# Side-chain changes in a minibinder against a molybdopterin synthase subunit

The target was the molybdopterin synthase sulfur carrier subunit from unclassified Candidatus Bathyarchaeota.

Target sequence: MGKVKVKFFSHLRYATGMKETDMEIDDGEMLIKLIERLIQKFGSNFEDRIKDKETGTLAPFLIMVGQEEISSVNGDLNHRLSNGDVVSLLDPVGGG

Starting binder sequence: MRRLRARFRRYRRRLEDAMRRYARRRGLPEAAVLASIDDFLAYLESPEVAGRYEAFYETLAEADDDDDIDTVFYAYVPRLLDGFLRARRRRAA

Co-folded model of the target and the binder:
């Protein structure tokens, strides 16, 4: 049992209507599970921003856990979270 | 885009911290990466990449406090540096 703070930047603030939210998590909960909880909480406006509609997989947005970057595409979504972590979601830099 | 260069000067210490972190995580000499700071800023202003860093600038402009500003720098600076160093390697080849 724990809690993390999730921060939203740029278009994700628009999609969720807020800058941040607290989320309850299980001890050692994986980042992918937290993303599923966020989708359930915020619905299709959020889901449409973070998923690639063609593949159904996560779009390449940026995820920070504290100051550590986690890739959303092929990254370490099995990264385990701890109570008190701050998880930040940001729009990607343009292609390239 | 002149205002974006001025804002990088205003946040120079945060940029340097992000560059040091980048070097450490990639096993690069910190001094060598930091010595590139002016060339890196010039790269960000080039026509080839100007549209790319507008997302960084826009996100930075919305950041409300020091923690958010730090998060923005640590999230975006490594991506921009990867592009800069890749582009510099191509020109040297």
């Amino acid at each position: 049992m724990g809690k993390v703070k999730v921060k939203f930047f740029s278009h994700l603030r628009y999609a969720t209507g807020m800058k941040e939210t607290d989320m309850e998590i299980d001890d050692g909960e994986m980042l992918i599970k937290l993303i599923e909880r966020l989708i359930q909480k915020f619905g299709s406006n959020f889901e449409d921003r973070i998923k690639d509609k063609e593949t159904g997989t996560l779009a390449p947005f940026l995820i920070m856990v504290g100051q550590e970057e986690i890739s959303s595409v092929n990254g370490d979504l099995n990264h385990r979270l701890s109570n008190g972590d701050v998880v930040s979601l940001l729009d990607p830099v343009g292609g390239g | 885009m002149r205002r974006l260069r001025a804002r990088f000067r205003r946040y120079r210490r945060r940029l340097e911290d992000a560059m040091r972190r980048y070097a450490r995580r990639r096993g690069l000499p910190e001094a060598a990466v930091l010595a590139s700071i002016d060339d890196f800023l010039a790269y960000l202003e080039s026509p080839e990449v100007a549209g790319r860093y507008e997302a960084f600038y826009e996100t930075l402009a919305e950041a409300d406090d020091d923690d958010d500003i730090d998060t923005v720098f640590y999230a975006y600076v490594p991506r921009l540096l990867d592009g800069f160093l890749r582009a510099r390697r191509r020109r040297a080849a």

All structures and binding effects described here were computed, and none was measured.

## 1. R25I and Y74M

The verdict on R25I with Y74M was essentially unchanged predicted binding, so the starting design remained the running best. In binder helix 1, Arg25 and Arg21 had formed salt bridges with target Glu68, and these disappeared. In helix 4, Tyr74 had rested against target Gln67, whereas Met74 only grazed target Met64. The lost contacts appeared dispensable.

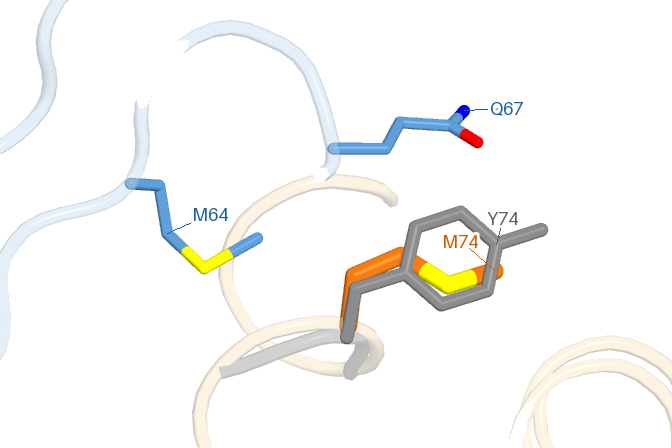
Y74M near target Met64 and Gln67, with the old side chain in gray, the new one in orange and target residues in blue. Here and below, any dashes link polar atoms that lie close in one sampled model; some don't hold up in repeat predictions, and the text doesn't count them.

## 2. E62F and R86I

Following E62F and R86I, the modelled complex showed about the same binding, and neither change was kept. In binder helix 3, Phe62 replaced the glutamate's hydrogen bond to the target Ser10 backbone with packing against target Ser10, Arg13 and Tyr14, perhaps an even trade. Binder position 86 made no lasting contact in either form.

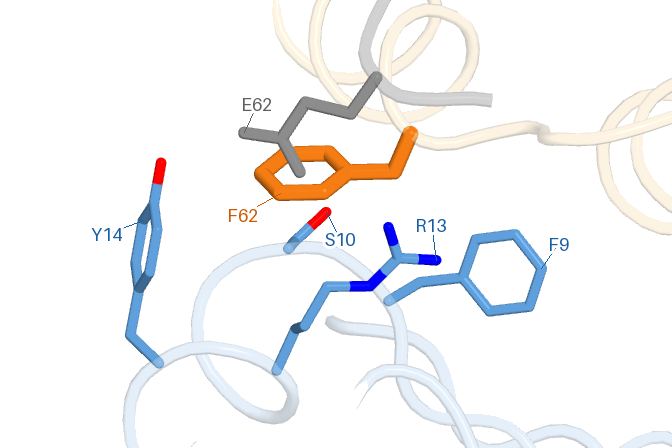
E62F beside target Phe9, Ser10, Arg13 and Tyr14.

## 3. R52G and A75E

R52G with A75E merited a look because it greatly impaired predicted binding. No reliable bound arrangement emerged. Binder Arg52 had hydrogen-bonded to the target Gly95 backbone, and binder Ala75 had sat against target Met64 and Leu90. A larger, charged side chain probably suited that nonpolar patch poorly, although glycine could also have destabilized helix 3.

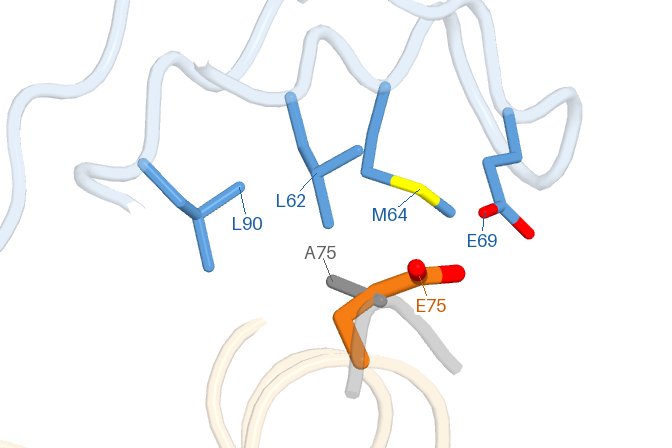
A75E with target Leu62, Met64, Glu69 and Leu90.

## 4. T59S and E62Q

T59S with E62Q was flagged for a predicted affinity gain and became the running best. Binder Ser59 still touched target Phe9 but lacked the threonine's hydrogen bond to target Ser10, which binder Glu58 now supplied. Binder Gln62 kept the glutamate's hydrogen bonds and added packing against target Phe9 and Arg13. A neutral amide may lie beside an aromatic ring more comfortably than a carboxylate, but neither change was tested alone.

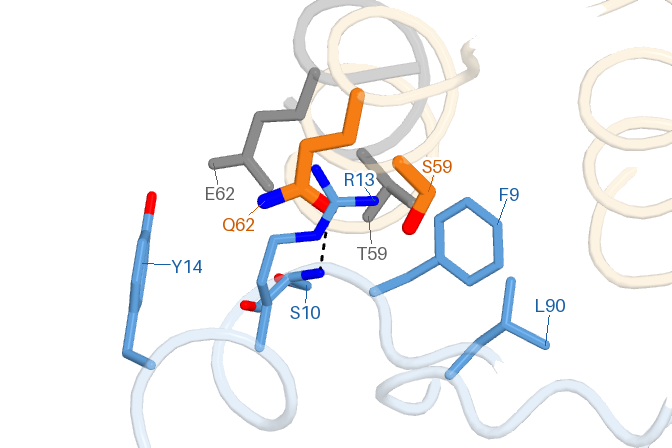
E62Q and T59S near target Phe9, Ser10 and Arg13.

## 5. Y53F and T71V

There was reason to expect that Y53F with T71V made binding neither stronger nor weaker, and the pair was set aside. Binder Val71 preserved the threonine's packing against target Met64 but lost its hydrogen bonds to target Gln67, suggesting that these contributed little. Binder position 53 had no stable contact before or after.

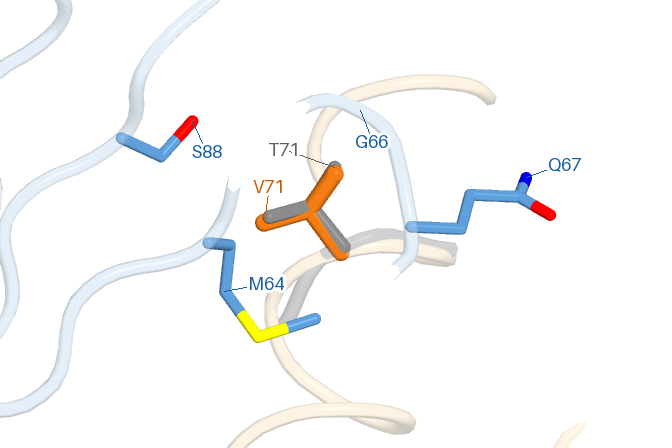
T71V among target Met64, Gly66, Gln67 and Ser88.

## 6. E58D and D68S

With E58D and D68S, predicted affinity stayed level with the running best, which was retained. The shorter binder Asp58 scarcely reached target Ser10. Binder Ser68 gave up packing against target Phe9 and replaced the salt bridge to target Lys7 with a hydrogen bond. Binder Asp65 paired with that lysine instead, possibly compensating.

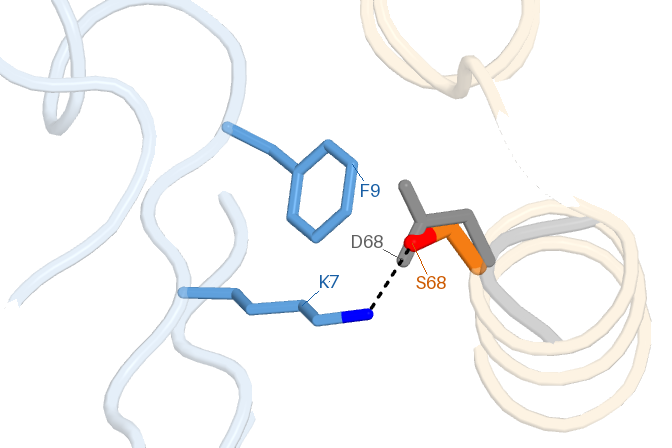
D68S beside target Lys7 and Phe9.

## 7. D17N, Y53F and G83A

The verdict on D17N, Y53F and G83A was little difference in computed binding, and none was carried forward. Binder Phe53 came to rest against target Val93 while binder Leu80 left it, apparently exchanging one nonpolar contact for another. Binder positions 17 and 83 never steadily engaged the target.

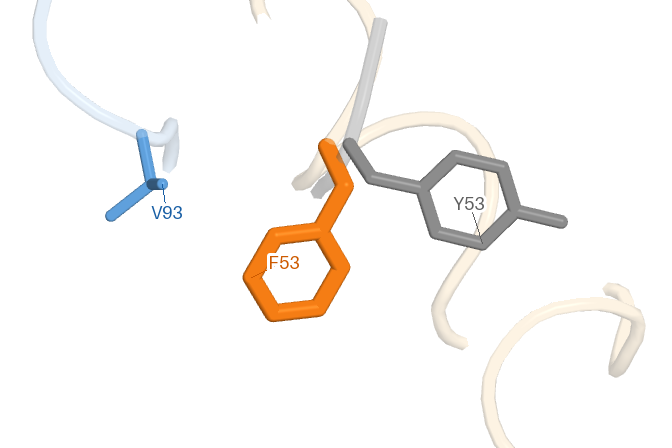
Y53F next to target Val93.

## 8. D68V, D70Q and A75V

Following D68V, D70Q and A75V, predicted binding was severely impaired, and the binder could not be placed with confidence. Valine at binder position 68 removed the charge that had paired with target Lys7, and at position 75 it added bulk facing target Met64 and Leu90. Either could have been responsible. Binder Asp70 had only brushed target Gln67.

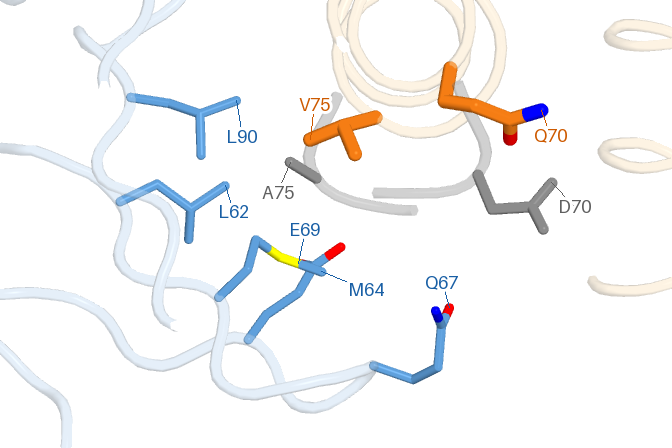
A75V and D70Q with target Met64, Gln67 and Leu90.

## 9. Q62N and D68F

Q62N with D68F deserved attention because it sharply weakened predicted binding. With no dependable model of the complex, only the old contacts offered clues. Asparagine may have been too short to reproduce the contacts of binder Gln62 with target Phe9, Ser10 and Arg13. Binder Phe68, unlike the tolerated serine, offered target Lys7 no side-chain hydrogen bond.

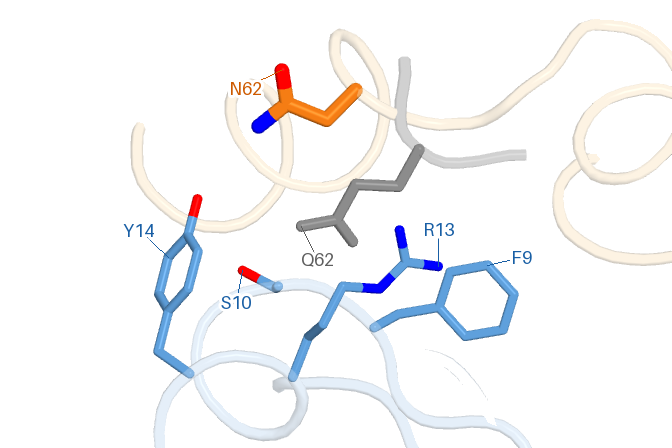
Q62N, with the variant laid onto the earlier design's pose, near target Phe9, Ser10, Arg13 and Tyr14.

## 10. R7K, R79Y and A87E

R7K, R79Y and A87E were flagged for a computed gain in affinity, and all entered the running best. Binder Tyr79 kept the arginine's packing against target Leu62 and Val93, and replaced its salt bridge to target Glu69 with packing and a hydrogen bond. Binder Tyr53 took over from Leu80 against target Val93, while binder Arg52 lost a backbone hydrogen bond to target Gly94.

Binder positions 7 and 87 made no persistent contact, so Tyr79 was the likeliest, though unproven, contributor. Its ring and hydroxyl plausibly suited a nonpolar patch with an acidic edge.

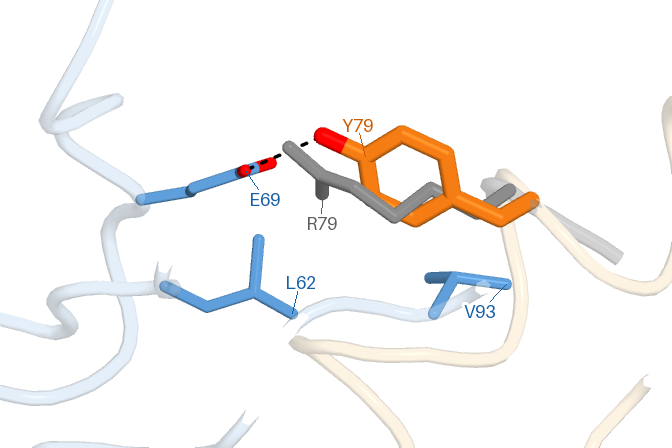
R79Y against target Leu62, Glu69 and Val93.

## 11. E58N, T71I and Y76V

There was reason to expect that E58N, T71I and Y76V made binding much weaker. Binder Tyr76 had lain across target Leu62, Leu90 and Val93 and hydrogen-bonded to the target Asp91 backbone, whereas valine hardly reached Leu62. Binder Asn58 lost hydrogen bonds to target Ser10 and Tyr14, and binder Ile71 those to target Gln67. Similar polar losses had been tolerated in steps 5 and 6, which pointed toward the missing ring.

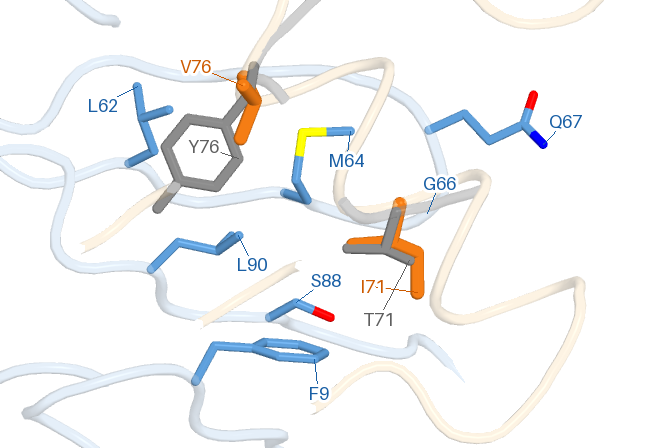
T71I and Y76V near target Leu62, Met64, Gln67 and Leu90.

## 12. A55R, Q62E and Y76W

With A55R, Q62E and Y76W, predicted affinity fell far below the running best. Of the tyrosine's partners, binder Trp76 kept only target Leu62, suggesting that the larger ring fitted poorly. Binder Glu62 made hydrogen bonds but no longer packed against target Phe9 and Arg13. Binder Arg55 exchanged the alanine's contact with target Asp91 for a hydrogen bond to the target Pro92 backbone. Their separate effects were unresolved.

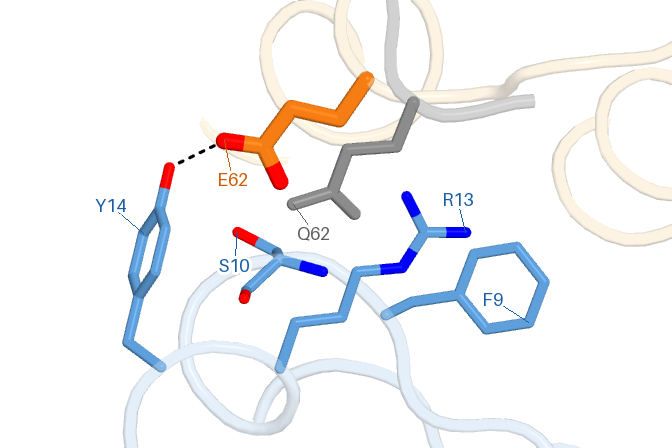
Q62E beside target Phe9, Ser10, Arg13 and Tyr14.

## 13. R25Y and A75V

The verdict on R25Y with A75V was greatly reduced predicted binding. The salt bridges from binder helix 1 to target Glu68 vanished, but that had cost little in step 1. Binder Val75 still touched target Met64 and Leu90, so its own contacts did not explain the drop. Its branched side chain may have shifted the binder, since binder Glu58 lost its hydrogen bond to target Ser10 and binder Gln62 left target Phe9.

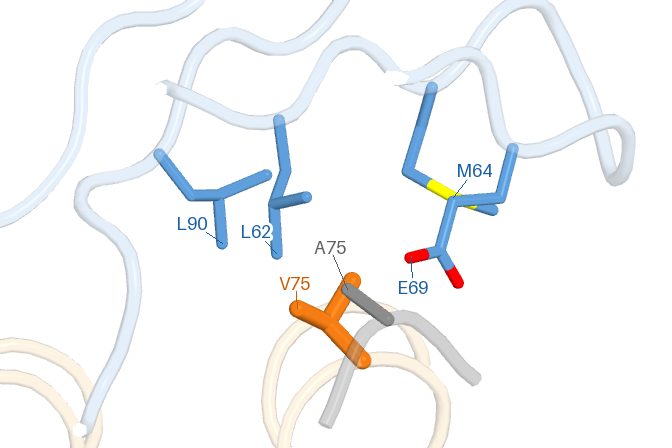
A75V facing target Leu62, Met64, Glu69 and Leu90.

## 14. Y53R, E58H and D67T

Following Y53R, E58H and D67T, modelled binding was about the same, and the running best stood. Binder His58 preserved hydrogen bonds to target Ser10 and Tyr14 and added packing against the latter. Binder Arg53 and Tyr76 lacked the earlier contacts with target Val93, while binder position 67 stayed peripheral. New salt bridges from helix 1 to target Glu69 may have helped offset the losses.

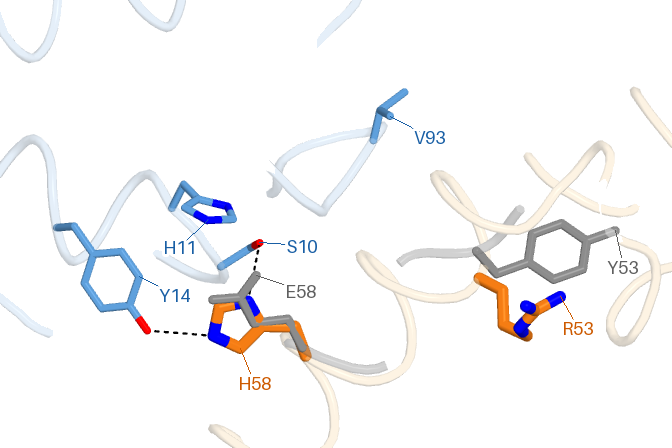
E58H and Y53R with target Ser10, His11, Tyr14 and Val93.

## 15. Y53M, Y76W and Y79N

Y53M, Y76W and Y79N were worth examining because together they impaired predicted binding. Binder Trp76 and Asn79 each retained only target Leu62, and binder Met53 had no regular partner. Lost packing against target Leu90 and Val93, along with lost hydrogen bonds to target Asp91 and Glu69, probably accounted for the decline.

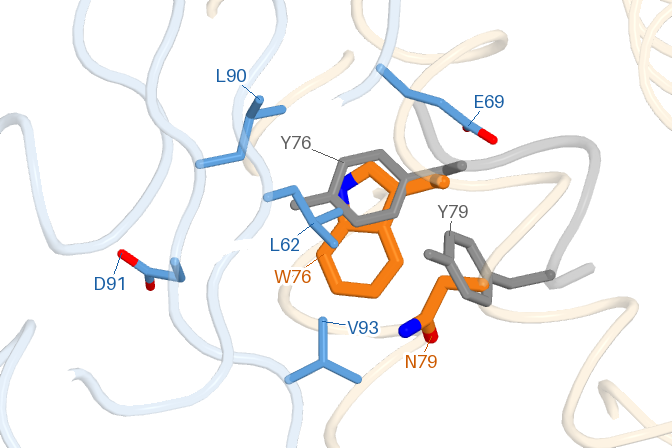
Y76W and Y79N near target Leu62, Glu69, Leu90, Asp91 and Val93.

## 16. Y22R, Y74F and Y76A

Y22R, Y74F and Y76A were flagged for a predicted affinity loss. Binder Phe74 still leaned on target Gln67, and binder position 22 remained without a steady contact. Binder Ala76 merely skimmed target Val93, abandoning target Leu62, Leu90 and Asp91, which made it the most plausible cause.

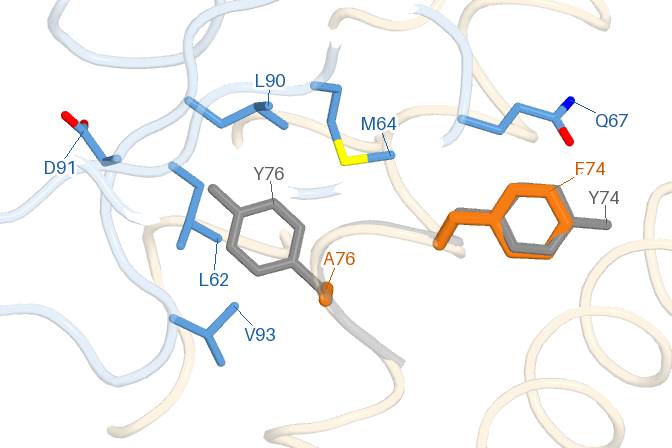
Y76A and Y74F among target Leu62, Gln67, Leu90, Asp91 and Val93.

## 17. I69V and L85Y

There was reason to expect that I69V with L85Y left binding much as it was, and neither was adopted. Both positions lay in binder helix 4 but made no sustained target contact before or after, consistent with the neutral result.

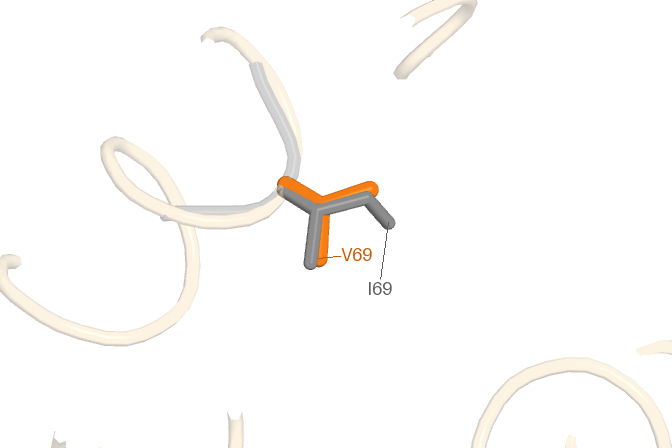
I69V, with no target residue close enough to be drawn.

## 18. Y53L, Y76A and Y79R

With Y53L, Y76A and Y79R, predicted affinity was diminished relative to the running best. Binder Ala76 touched only target Val93, which binder Leu53 no longer reached. The restored binder Arg79 met target Leu62 without recovering its salt bridge to target Glu69. Removing the aromatic rings probably left this nonpolar surface poorly covered.

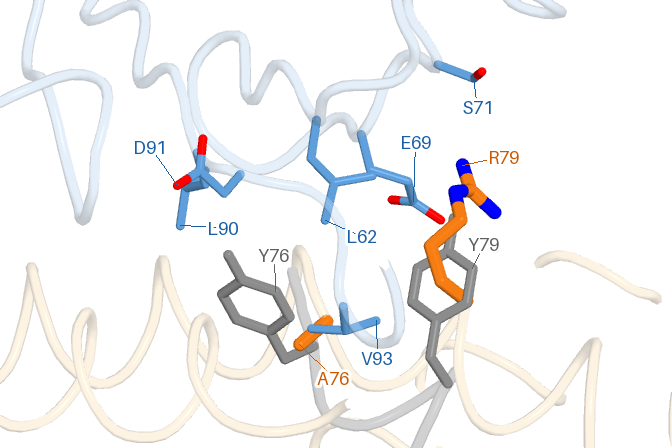
Y79R and Y76A beside target Leu62, Glu69, Leu90 and Val93.

## Overall best design

The best design combined T59S and E62Q from step 4 with R7K, R79Y and A87E from step 10. It was predicted to bind far better than the starting design, with a confidently modelled interface.

Final binder sequence: MRRLRAKFRRYRRRLEDAMRRYARRRGLPEAAVLASIDDFLAYLESPEVAGRYEAFYESLAQADDDDDIDTVFYAYVPYLLDGFLRERRRRAA

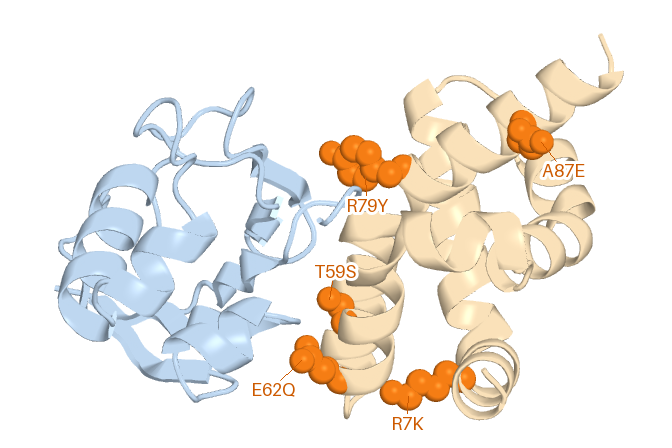
The whole final complex, with the target in pale blue, the binder in pale orange and side chains that differ from the start as orange spheres.

## What the target wanted from a binder

The predictions favored close packing of binder helix 4 over target Leu62, Met64, Leu90 and Val93. This called for a small Ala75, a Tyr76 that joined packing to a hydrogen bond with the target backbone, and a Tyr79 that also reached target Glu69. Around target Phe9, Ser10 and Arg13, they favored binder Ser59 together with the neutral, polar Gln62. Binder position 68 appeared to need an acidic or hydrogen-bonding partner for target Lys7.

The predictions argued against enlarging binder Ala75, replacing Tyr76 with smaller or larger residues, or making position 68 hydrophobic. Every such variant fared worse, although each carried other changes too. The salt bridges to target Glu68 and the hydrogen bonds from binder Thr71 to target Gln67 could be given up at little predicted cost.